Biochemist: The target is the SCP domain-containing protein from Necator americanus. Its sequence is: MLVLLILCHLSTTSLSEEYYDVHYCDIMGYLDSKIKKPLQKAIKARVNATLLSYDCFLEDAAGADFINSKQHLSWDSIRPPVLRDAEEQRYEEVAGGVPLFYADDTVILEFVERAAKEWEEYLKTLKLTHYYGCNYDNRMKDGTYKDILVCLFSK
The starting binder, a minibinder, is: MSEEVKELLREVLPELYADEEGGEQKMERVFRRVEEENLSNIEILESMERYLNLVIEFMKANGIDNEKIEKLEEFLAEISVLQEEESQ

The two are predicted to dock like this:
């Protein structure tokens, strides 16, 4: 009797987390799962605290910056008030003009591992109650295509 | 997805992506995602509303193009009408 009650409780908790992730990350400005899944693993492997929660609002916010290709938008001092305290980690590298979600899984994994490795010292500073969200774009910058990965972190 | 919501997506996505390299691919991926995930009208409308508000807030914070902001705000008004209809 007691063991069955414990198992039912655990199952209920798991379902609640699943609903939130699916609802908030679905279509506009979303990060393709081929990049998102290995990225989350690479980041989680490098944090000292155990619970860094993924946040679909921060994912969308990172994506919204890519909408304005005129490149005068920035996360420094010109953010919407709701994002004022968010911290940015950005990784860019020279690329072809084809987005990474068309590449083999190994190429994608190596890209996100390079980004996470560059951010490793920052990631080690994160505390248990941080939230984060990320987005990716392939775009022309300074005459060369770049693969650009941005993650936003908030308390 | 109803024809009304689908038509709204066809109007909104070009305003976000048409001037971007790879923009047609991004628009195609949105429609494919909606179909593959079998998203409801409400889920699609809420996603559009949230994202447009973020884009508008970035534009306002950076002092960008009031004409573009006004057009995106017209889409938000249309989204609000469709959300009301889905609640009935």
């Amino acid at each position: 009797m007691l063991v069955l009650l414990i198992l039912c409780h655990l199952s209920t908790t798991s379902l609640s987390e699943e609903y939130y992730d699916v609802h908030y990350c679905d279509i506009m400005g979303y990060l393709d799962s081929k990049i998102k899944k290995p990225l989350q693993k690479a980041i989680k492997a490098r944090v000292n605290a155990t619970l860094l929660s993924y946040d679909c609002f921060l994912e969308d916010a990172a994506g919204a910056d890519f909408i304005n290709s005129k490149q005068h938008l920035s996360w420094d001092s010109i953010r919407p008030p709701v994002l004022r305290d968010a911290e940015e980690q950005r990784y860019e590298e020279v690329a072809g003009g084809v987005p990474l979600f068309y590449a083999d899984d190994t190429v994608i994994l190596e890209f996100v591992e390079r980004a996470a490795k560059e951010w490793e010292e920052y990631l080690k500073t994160l505390k248990l109650t941080h939230y984060y969200g990320c987005n990716y774009d392939n775009r022309m910058k300074d005459g060369t295509y770049k693969d650009i990965l941005v993650c936003l972190f908030s308390k | 997805m109803s024809e009304e919501v689908k038509e709204l997506l066809r109007e909104v996505l070009p305003e976000l992506y048409a001037d971007e390299e790879g923009g047609e691919q991004k628009m195609e991926r949105v429609f494919r995602r909606v179909e593959e995930e079998n998203l409801s009208n409400i889920e699609i409308l809420e996603s559009m509303e949230r994202y447009l508000n973020l884009v508008i807030e970035f534009m306002k914070a950076n002092g960008i193009d009031n004409e573009k902001i006004e057009k995106l705000e017209e889409f938000l008004a249309e989204i609000s009408v469709l959300q009301e209809e889905e609640s009935q």
Structures and outcomes here are all computed, not measured, so real binding may differ. Take L39Y, R50W, Y51S and A61M together: is this variant predicted to bind the target more weakly than the parent sequence, or more strongly?

Structural biologist: More weakly, most likely, so the parent sequence stays. In the parent, Tyr51 on the binder's third helix lies against the target's Met28, Gly29, Asp60, Gly63, Ala64 and Ile67, and its side chain hydrogen-bonds to the backbone of Gly63 and Ala64. Leu39, in a loop, touches Ile27, while Arg50 and Ala61 make only slight contact. The variant has no reliable modelled pose, so its new contacts can't be read. A likely contributor is Ser51, too small to replace the tyrosine ring, but four changes came together.

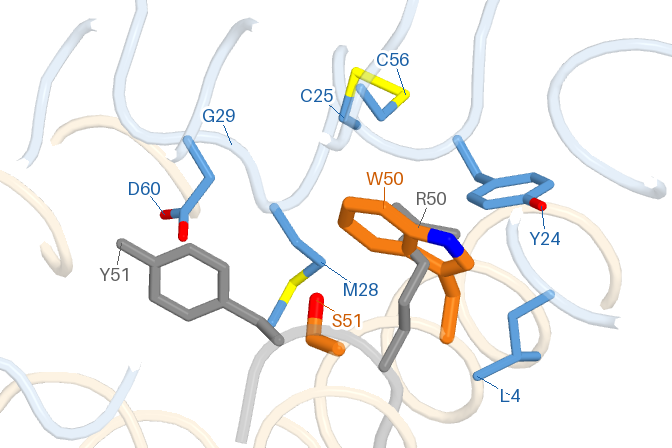
Y51S and R50W in close-up, with the old side chains in gray, the new ones in orange and target residues including Tyr24, Met28, Gly29 and Asp60 in blue. Each close-up shows one of several predicted models, with close polar atoms joined by dashes; the text follows the consensus of the predictions, so the two can differ.

Biochemist: Next, E57M with N62S, both on helix 3. How should this variant rank against the parent sequence in predicted binding?

Structural biologist: Above it, so both replacements are carried forward. Glu57 sits on the target's Pro80, and Met57 stays there. Ser62 keeps Asn62's contacts with Leu73 and Ile78. Nearby, the binder's Phe58 gains Ala61 and loses Trp75. One plausible reason for the gain is that an uncharged, greasy methionine suits a proline better than a glutamate does, though the pair isn't separated.

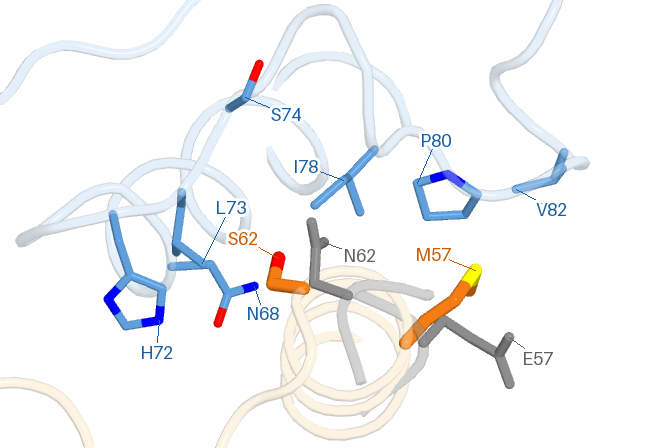
N62S and E57M in close-up, with target residues including Leu73, Ile78 and Pro80.

Biochemist: Now L13Q, E20D and M57I. How do they alter the way the binder is predicted to recognise the target?

Structural biologist: Recognition worsens greatly, and the parent sequence is kept. Leu13, on helix 1, touches the target's Met28; Gln13 has no steady contact. Glu20, in the loop after that helix, forms salt bridges with Lys70 and Arg139 despite lying near the like-charged Asp137, and Asp20 loses them here. Ile57 still reaches Pro80. Arg50 gains a salt bridge with Asp26, which evidently doesn't compensate. Polar glutamine is probably a poor partner for Met28, but the share of each replacement is unknown.

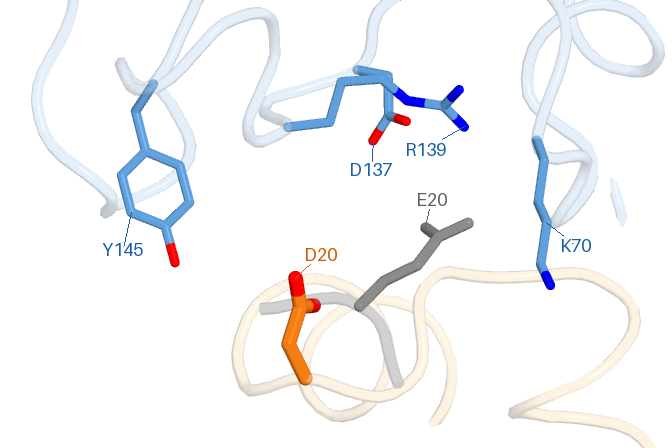
E20D in close-up, with target residues Lys70, Asp137, Arg139 and Tyr145.

Biochemist: Consider R50M, Y51D and S62M, all on helix 3. Is this version predicted to be a better binder than the parent sequence?

Structural biologist: No, a much poorer one, so nothing is carried over. In the parent, Arg50 now forms a salt bridge with the target's Asp60, Tyr51 spans the surface from Asp26 to Ile67, and Ser62 rests on Leu73 and Ile78. The model can't place the variant with confidence. Asp51 would bring a negative charge close to Asp60, where repulsion is likely, while Met50 can't form Arg50's salt bridge.

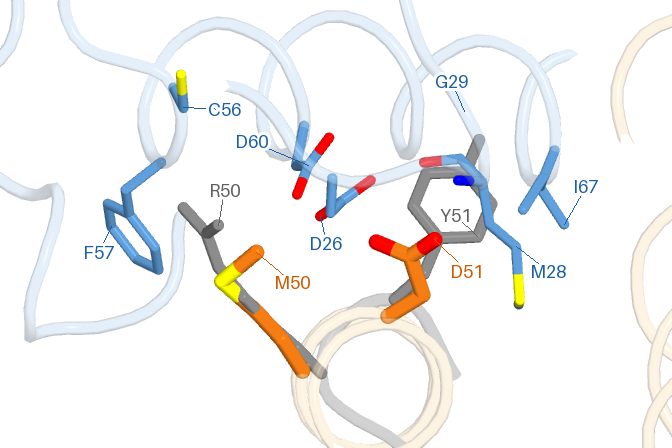
Y51D and R50M in close-up, with target residues including Asp26, Met28, Asp60 and Ile67.

Biochemist: We must decide which designs to keep. Should the variant with R29T, M59H and A61W be expected to bind worse than the parent sequence?

Structural biologist: Yes, far worse, and the parent sequence stands. Arg29, on helix 2, pairs with the target's Asp32, hydrogen-bonds to Tyr30 and lies on Phe101. Met59 and Ala61, on helix 3, only graze the target, near Asn68 and Ile78 respectively. No dependable pose emerges for the variant. Thr29 is uncharged and can't keep the salt bridge, which may be part of the loss; bulky Trp61 could also contribute.

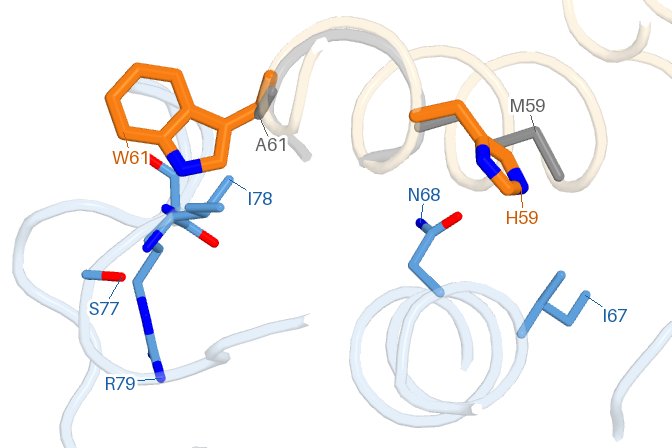
A61W and M59H in close-up, laid onto the earlier design's pose, with target residues including Ile67, Asn68 and Ile78.

Biochemist: What about R50H, Y51L and F58V? Is the predicted binding weaker than the parent sequence's, or stronger?

Structural biologist: Much weaker, most likely; the parent sequence is unchanged. Besides the Arg50 and Tyr51 contacts already described, this removes Phe58, whose ring touches the target's Ala61, Ala64, Asp65, Asn68, Pro80 and Leu83. The variant's placement is too uncertain to read. Leu51 and Val58 are both greasy, so greasiness alone seems insufficient; the lost aromatic rings probably matter, though Arg50 changes too.

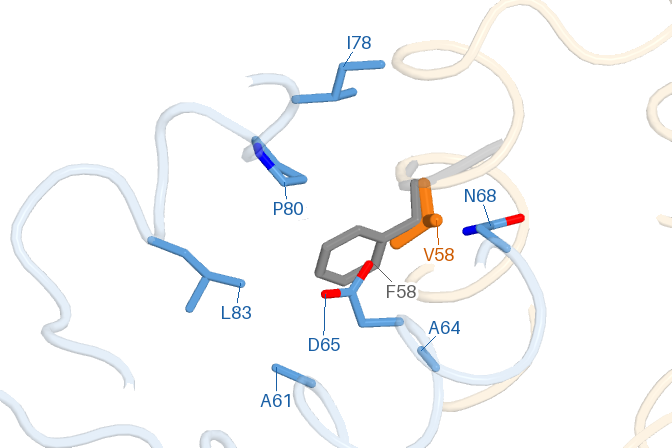
F58V in close-up, laid onto the earlier design's pose, with target residues including Ala61, Ala64, Asn68, Pro80 and Leu83.

Biochemist: Then E20D, Y51F and A77K. Where does this variant rank against the parent sequence?

Structural biologist: Above it, by prediction, and all three replacements are carried forward. Phe51 retains contact with Met28, Gly29, Asp60, Gly63, Ala64 and Ile67, but loses the side-chain hydrogen bond to Gly63's backbone and the residue's own backbone bond to Asp26. Asp20 keeps its salt bridge with Lys70 but not the one with Arg139. Position 77, on helix 4, has no steady target contact before or after. The aromatic ring apparently matters more than tyrosine's hydroxyl, but these contacts don't explain why the prediction improves.

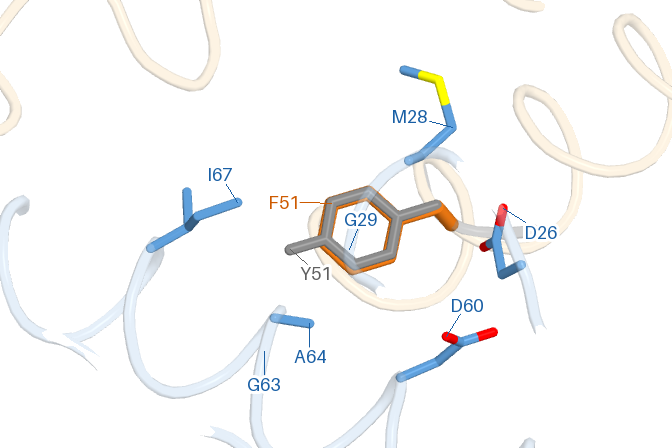
Y51F in close-up, with target residues including Asp26, Met28, Asp60, Gly63 and Ile67.

Biochemist: How do L16R and F51S alter the predicted recognition of the target?

Structural biologist: It worsens greatly, so the parent sequence remains. Leu16, on helix 1, and Phe51 both contact the target's Ile67, and Phe51 extends across to Met28 and Asp60. The variant yields no trustworthy pose. A charged arginine is a poor match for Ile67, and Ser51 again lacks a ring; either could be responsible.

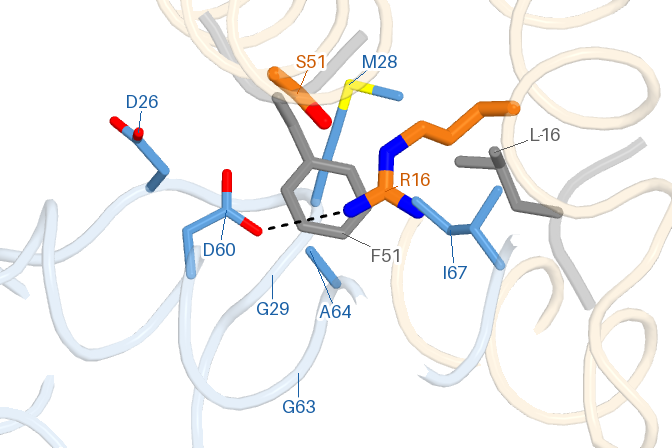
F51S and L16R in close-up, with target residues including Met28, Asp60, Ala64 and Ile67.

Biochemist: Is the version with L16A and L54Q predicted to be a better binder than the parent sequence?

Structural biologist: No, a far poorer one, and neither replacement is kept. Leu16 covers Ile67, while Leu54, on helix 3, lies against the target's Phe57 and Asp60. Again the modelled pose is unreliable. Ala16 offers less greasy surface and Gln54 is polar, so both probably weaken the packing, in proportions this test can't resolve.

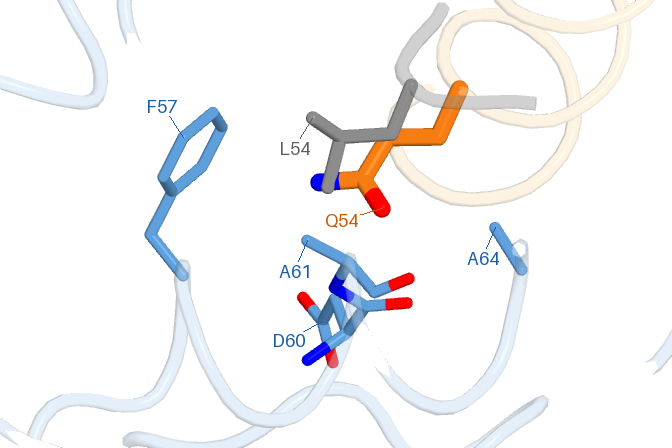
L54Q in close-up, with target residues Phe57, Asp60, Ala61 and Ala64.

Biochemist: Should L13Y, L16E and R33K together be expected to bind worse than the parent sequence?

Structural biologist: Yes, far worse; the parent sequence holds. Leu13 sits on Met28 and Leu16 on Ile67. Arg33, on helix 2, touches Ile27 and Tyr30, and its side chain hydrogen-bonds to the backbone of Val22. The variant can't be positioned confidently. Glu16 puts a charge against greasy Ile67, a likely problem, but Tyr13 and Lys33 can't be cleared.

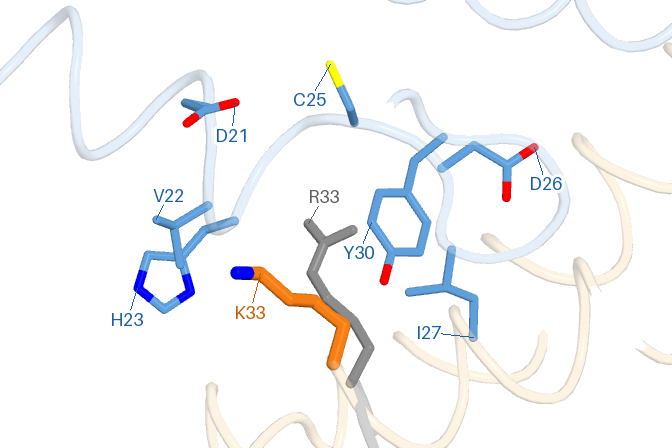
R33K in close-up, laid onto the earlier design's pose, with target residues including Val22, Cys25, Ile27 and Tyr30.

Biochemist: Next come G22N, Q25F, I42M and M59L. Weaker predicted binding than the parent sequence, or stronger?

Structural biologist: Stronger, most likely, and all four are carried forward. Gly22, in the loop before helix 2, hardly meets the target; Asn22 reaches Pro99 and Phe101, and its side chain hydrogen-bonds to the backbone of Asn138. Phe25 adds Phe101 to Gln25's contact with Tyr102. Leu59 touches Asn68, Gln71 and His72, where Met59 met only Gln71. Position 42 has no steady contact either way. The added contacts, including aromatic ones at Phe25, plausibly help, but the credit can't be divided.

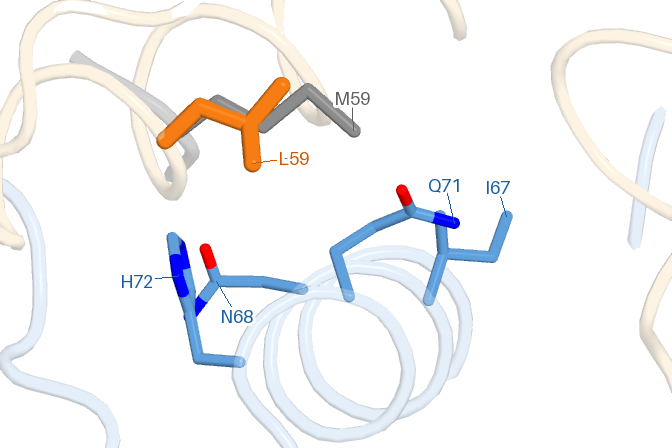
M59L in close-up, with target residues Ile67, Asn68, Gln71 and His72.

Biochemist: How would you rank the S47H, R50N and S62M variant against the parent sequence?

Structural biologist: Far below it, by prediction, so the parent sequence stays. Ser47 hydrogen-bonds through its side chain to Ile27's backbone, Arg50 forms a salt bridge with Asp26, and Ser62 hydrogen-bonds to Asn68 and touches His72. All three new residues lack steady contact, and the whole binder shifts, also costing Leu13 its place on Met28 and Glu21 its salt bridge with Lys70. Asn50 has no charge to pair with Asp26, which may be one cause among several.

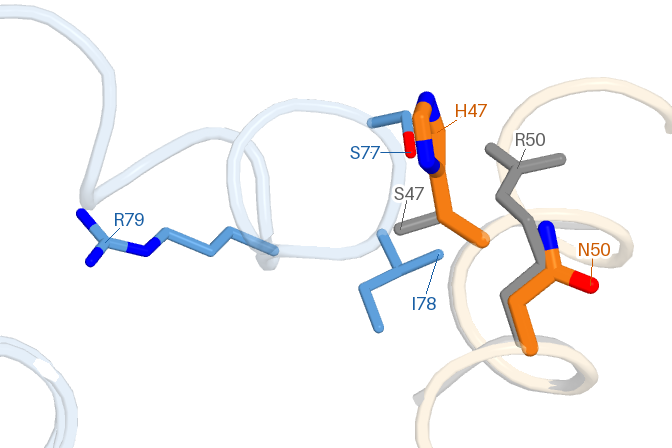
S47H and R50N in close-up, the old binder laid onto the new pose, with target residues Ser77, Ile78 and Arg79.

Biochemist: And D19A with V34L: how do they change the predicted recognition?

Structural biologist: They worsen it greatly, and the parent sequence is retained. Yet Asp19, in the loop after helix 1, only brushes Lys70, and Val34, on helix 2, only brushes Ile27. With no reliable pose for the variant, the contacts don't explain so large a drop.

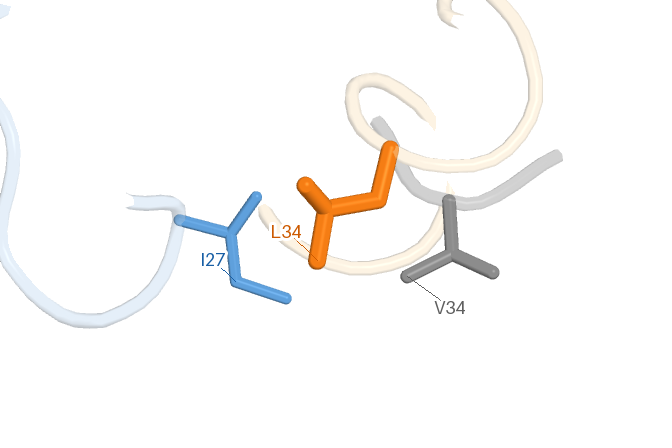
V34L in close-up, laid onto the earlier design's pose, with target residue Ile27.

Biochemist: Is the version with N22M, R29M, R33N and L54H predicted to be a better binder than the parent sequence?

Structural biologist: No, a far poorer one; the parent sequence is untouched. Met22 keeps Pro99 but loses Phe101 and the bond to Asn138's backbone. Met29 gives up Tyr30, including a bond to its backbone, for contact with Phe101. Asn33 still touches Ile27 and Tyr30 but loses its bond to Cys25's backbone. His54 keeps Phe57 and Asp60 but not Ala61. Arg32 gains a salt bridge with Asp32. The likeliest theme is lost hydrogen bonding, since methionine's side chain is a poor substitute for asparagine's or arginine's there.

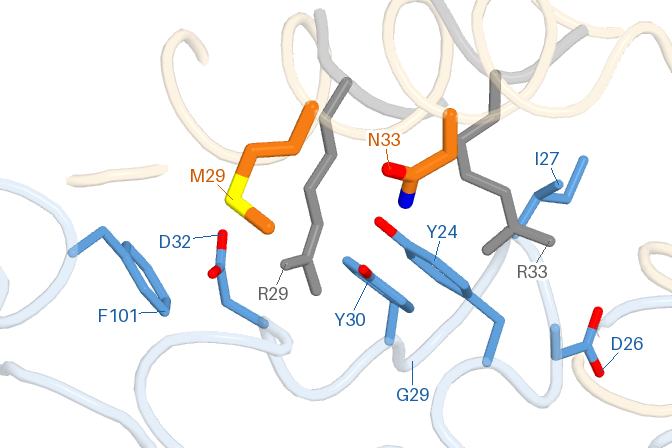
R33N and R29M in close-up, with target residues including Ile27, Tyr30, Asp32 and Phe101.

Biochemist: Should we expect I56V, F58I and K68M to bind worse than the parent sequence?

Structural biologist: Yes, far worse, so none is kept. Ile58 holds on to Ala64 and Pro80 and gains Trp75, but loses Ala61, Asp65, Asn68, Arg79 and Leu83. Position 56 has no steady contact in either design, and position 68, on helix 4, makes only marginal contact. The binder also shifts, breaking Glu21's salt bridge with Lys70. Isoleucine probably can't cover the area that phenylalanine's ring does.

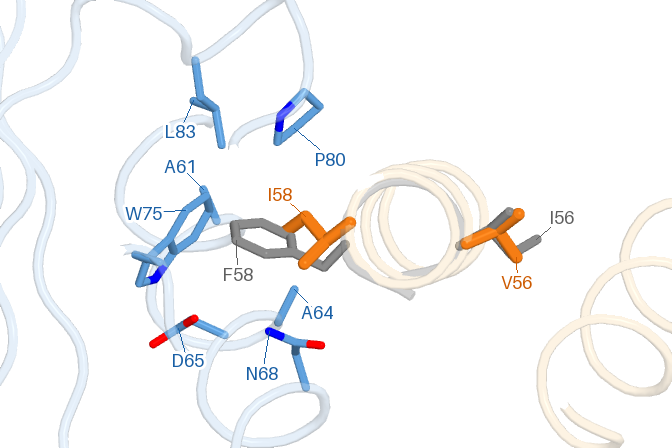
F58I and I56V in close-up, with target residues including Ala61, Ala64, Trp75, Pro80 and Leu83.

Biochemist: F58I also appears with E43Q and N66P. Is that predicted to be weaker than the parent sequence, or stronger?

Structural biologist: Much weaker, most likely, and the parent sequence stands. Glu43 has no steady target contact, and Asn66, in the loop before helix 4, barely meets His72. No confident placement is available. Losing Phe58's ring is again a reasonable suspect, though Pro66 could also disturb the loop.

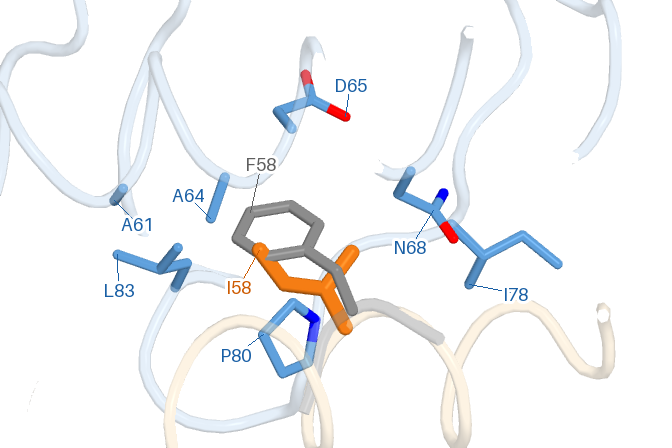
F58I in close-up, laid onto the earlier design's pose, with target residues including Ala61, Ala64, Asn68, Pro80 and Leu83.

Biochemist: Which design is best overall, and what does this target want from a binder?

Structural biologist: The best is the parent sequence as it stood after G22N, Q25F, I42M and M59L, which also carries E57M, N62S, E20D, Y51F and A77K. It is predicted to bind far better than the start: MSEEVKELLREVLPELYADDENGEFKMERVFRRVEEENLSNMEILESMERFLNLVIMFLKASGIDNEKIEKLEEFLKEISVLQEEESQ

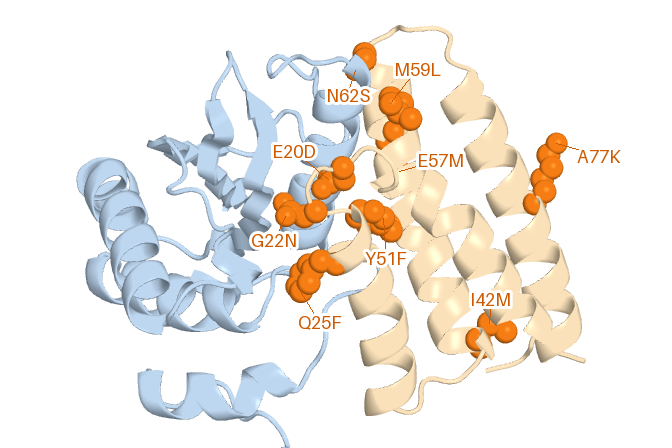
The whole final complex, with the target in pale blue, the binder in pale orange and the side chains that differ from the start as orange spheres.

Biochemist: And the lessons for the next design?

Structural biologist: The predictions favor an aromatic residue at 51, set against Met28, Asp60 and Ile67. Tyrosine and phenylalanine both serve, whereas serine, aspartate and leucine appear only in losing variants. Position 58 favors phenylalanine over valine or isoleucine. Leucines suit 13, 16 and 54, facing Met28, Ile67 and Phe57; polar or charged substitutes there all fall in losing combinations, as does alanine at 16.

Around these, keep arginine at 50, near Asp26 and Asp60, and at 29 and 33, near Tyr30 and Ile27. Keep serine at 47, and small serine rather than methionine at 62. Methionine at 57, leucine at 59, asparagine at 22 and phenylalanine at 25 all arrive in improved variants. Aspartate at 20 appears in both a losing and a winning variant, so it seems tolerable.

Avoid burying charge against the greasy patches, trimming the aromatic rings, or giving up the arginines. Most of these replacements were tested in groups, so treat each position's role as a well-supported guess, not an isolated effect.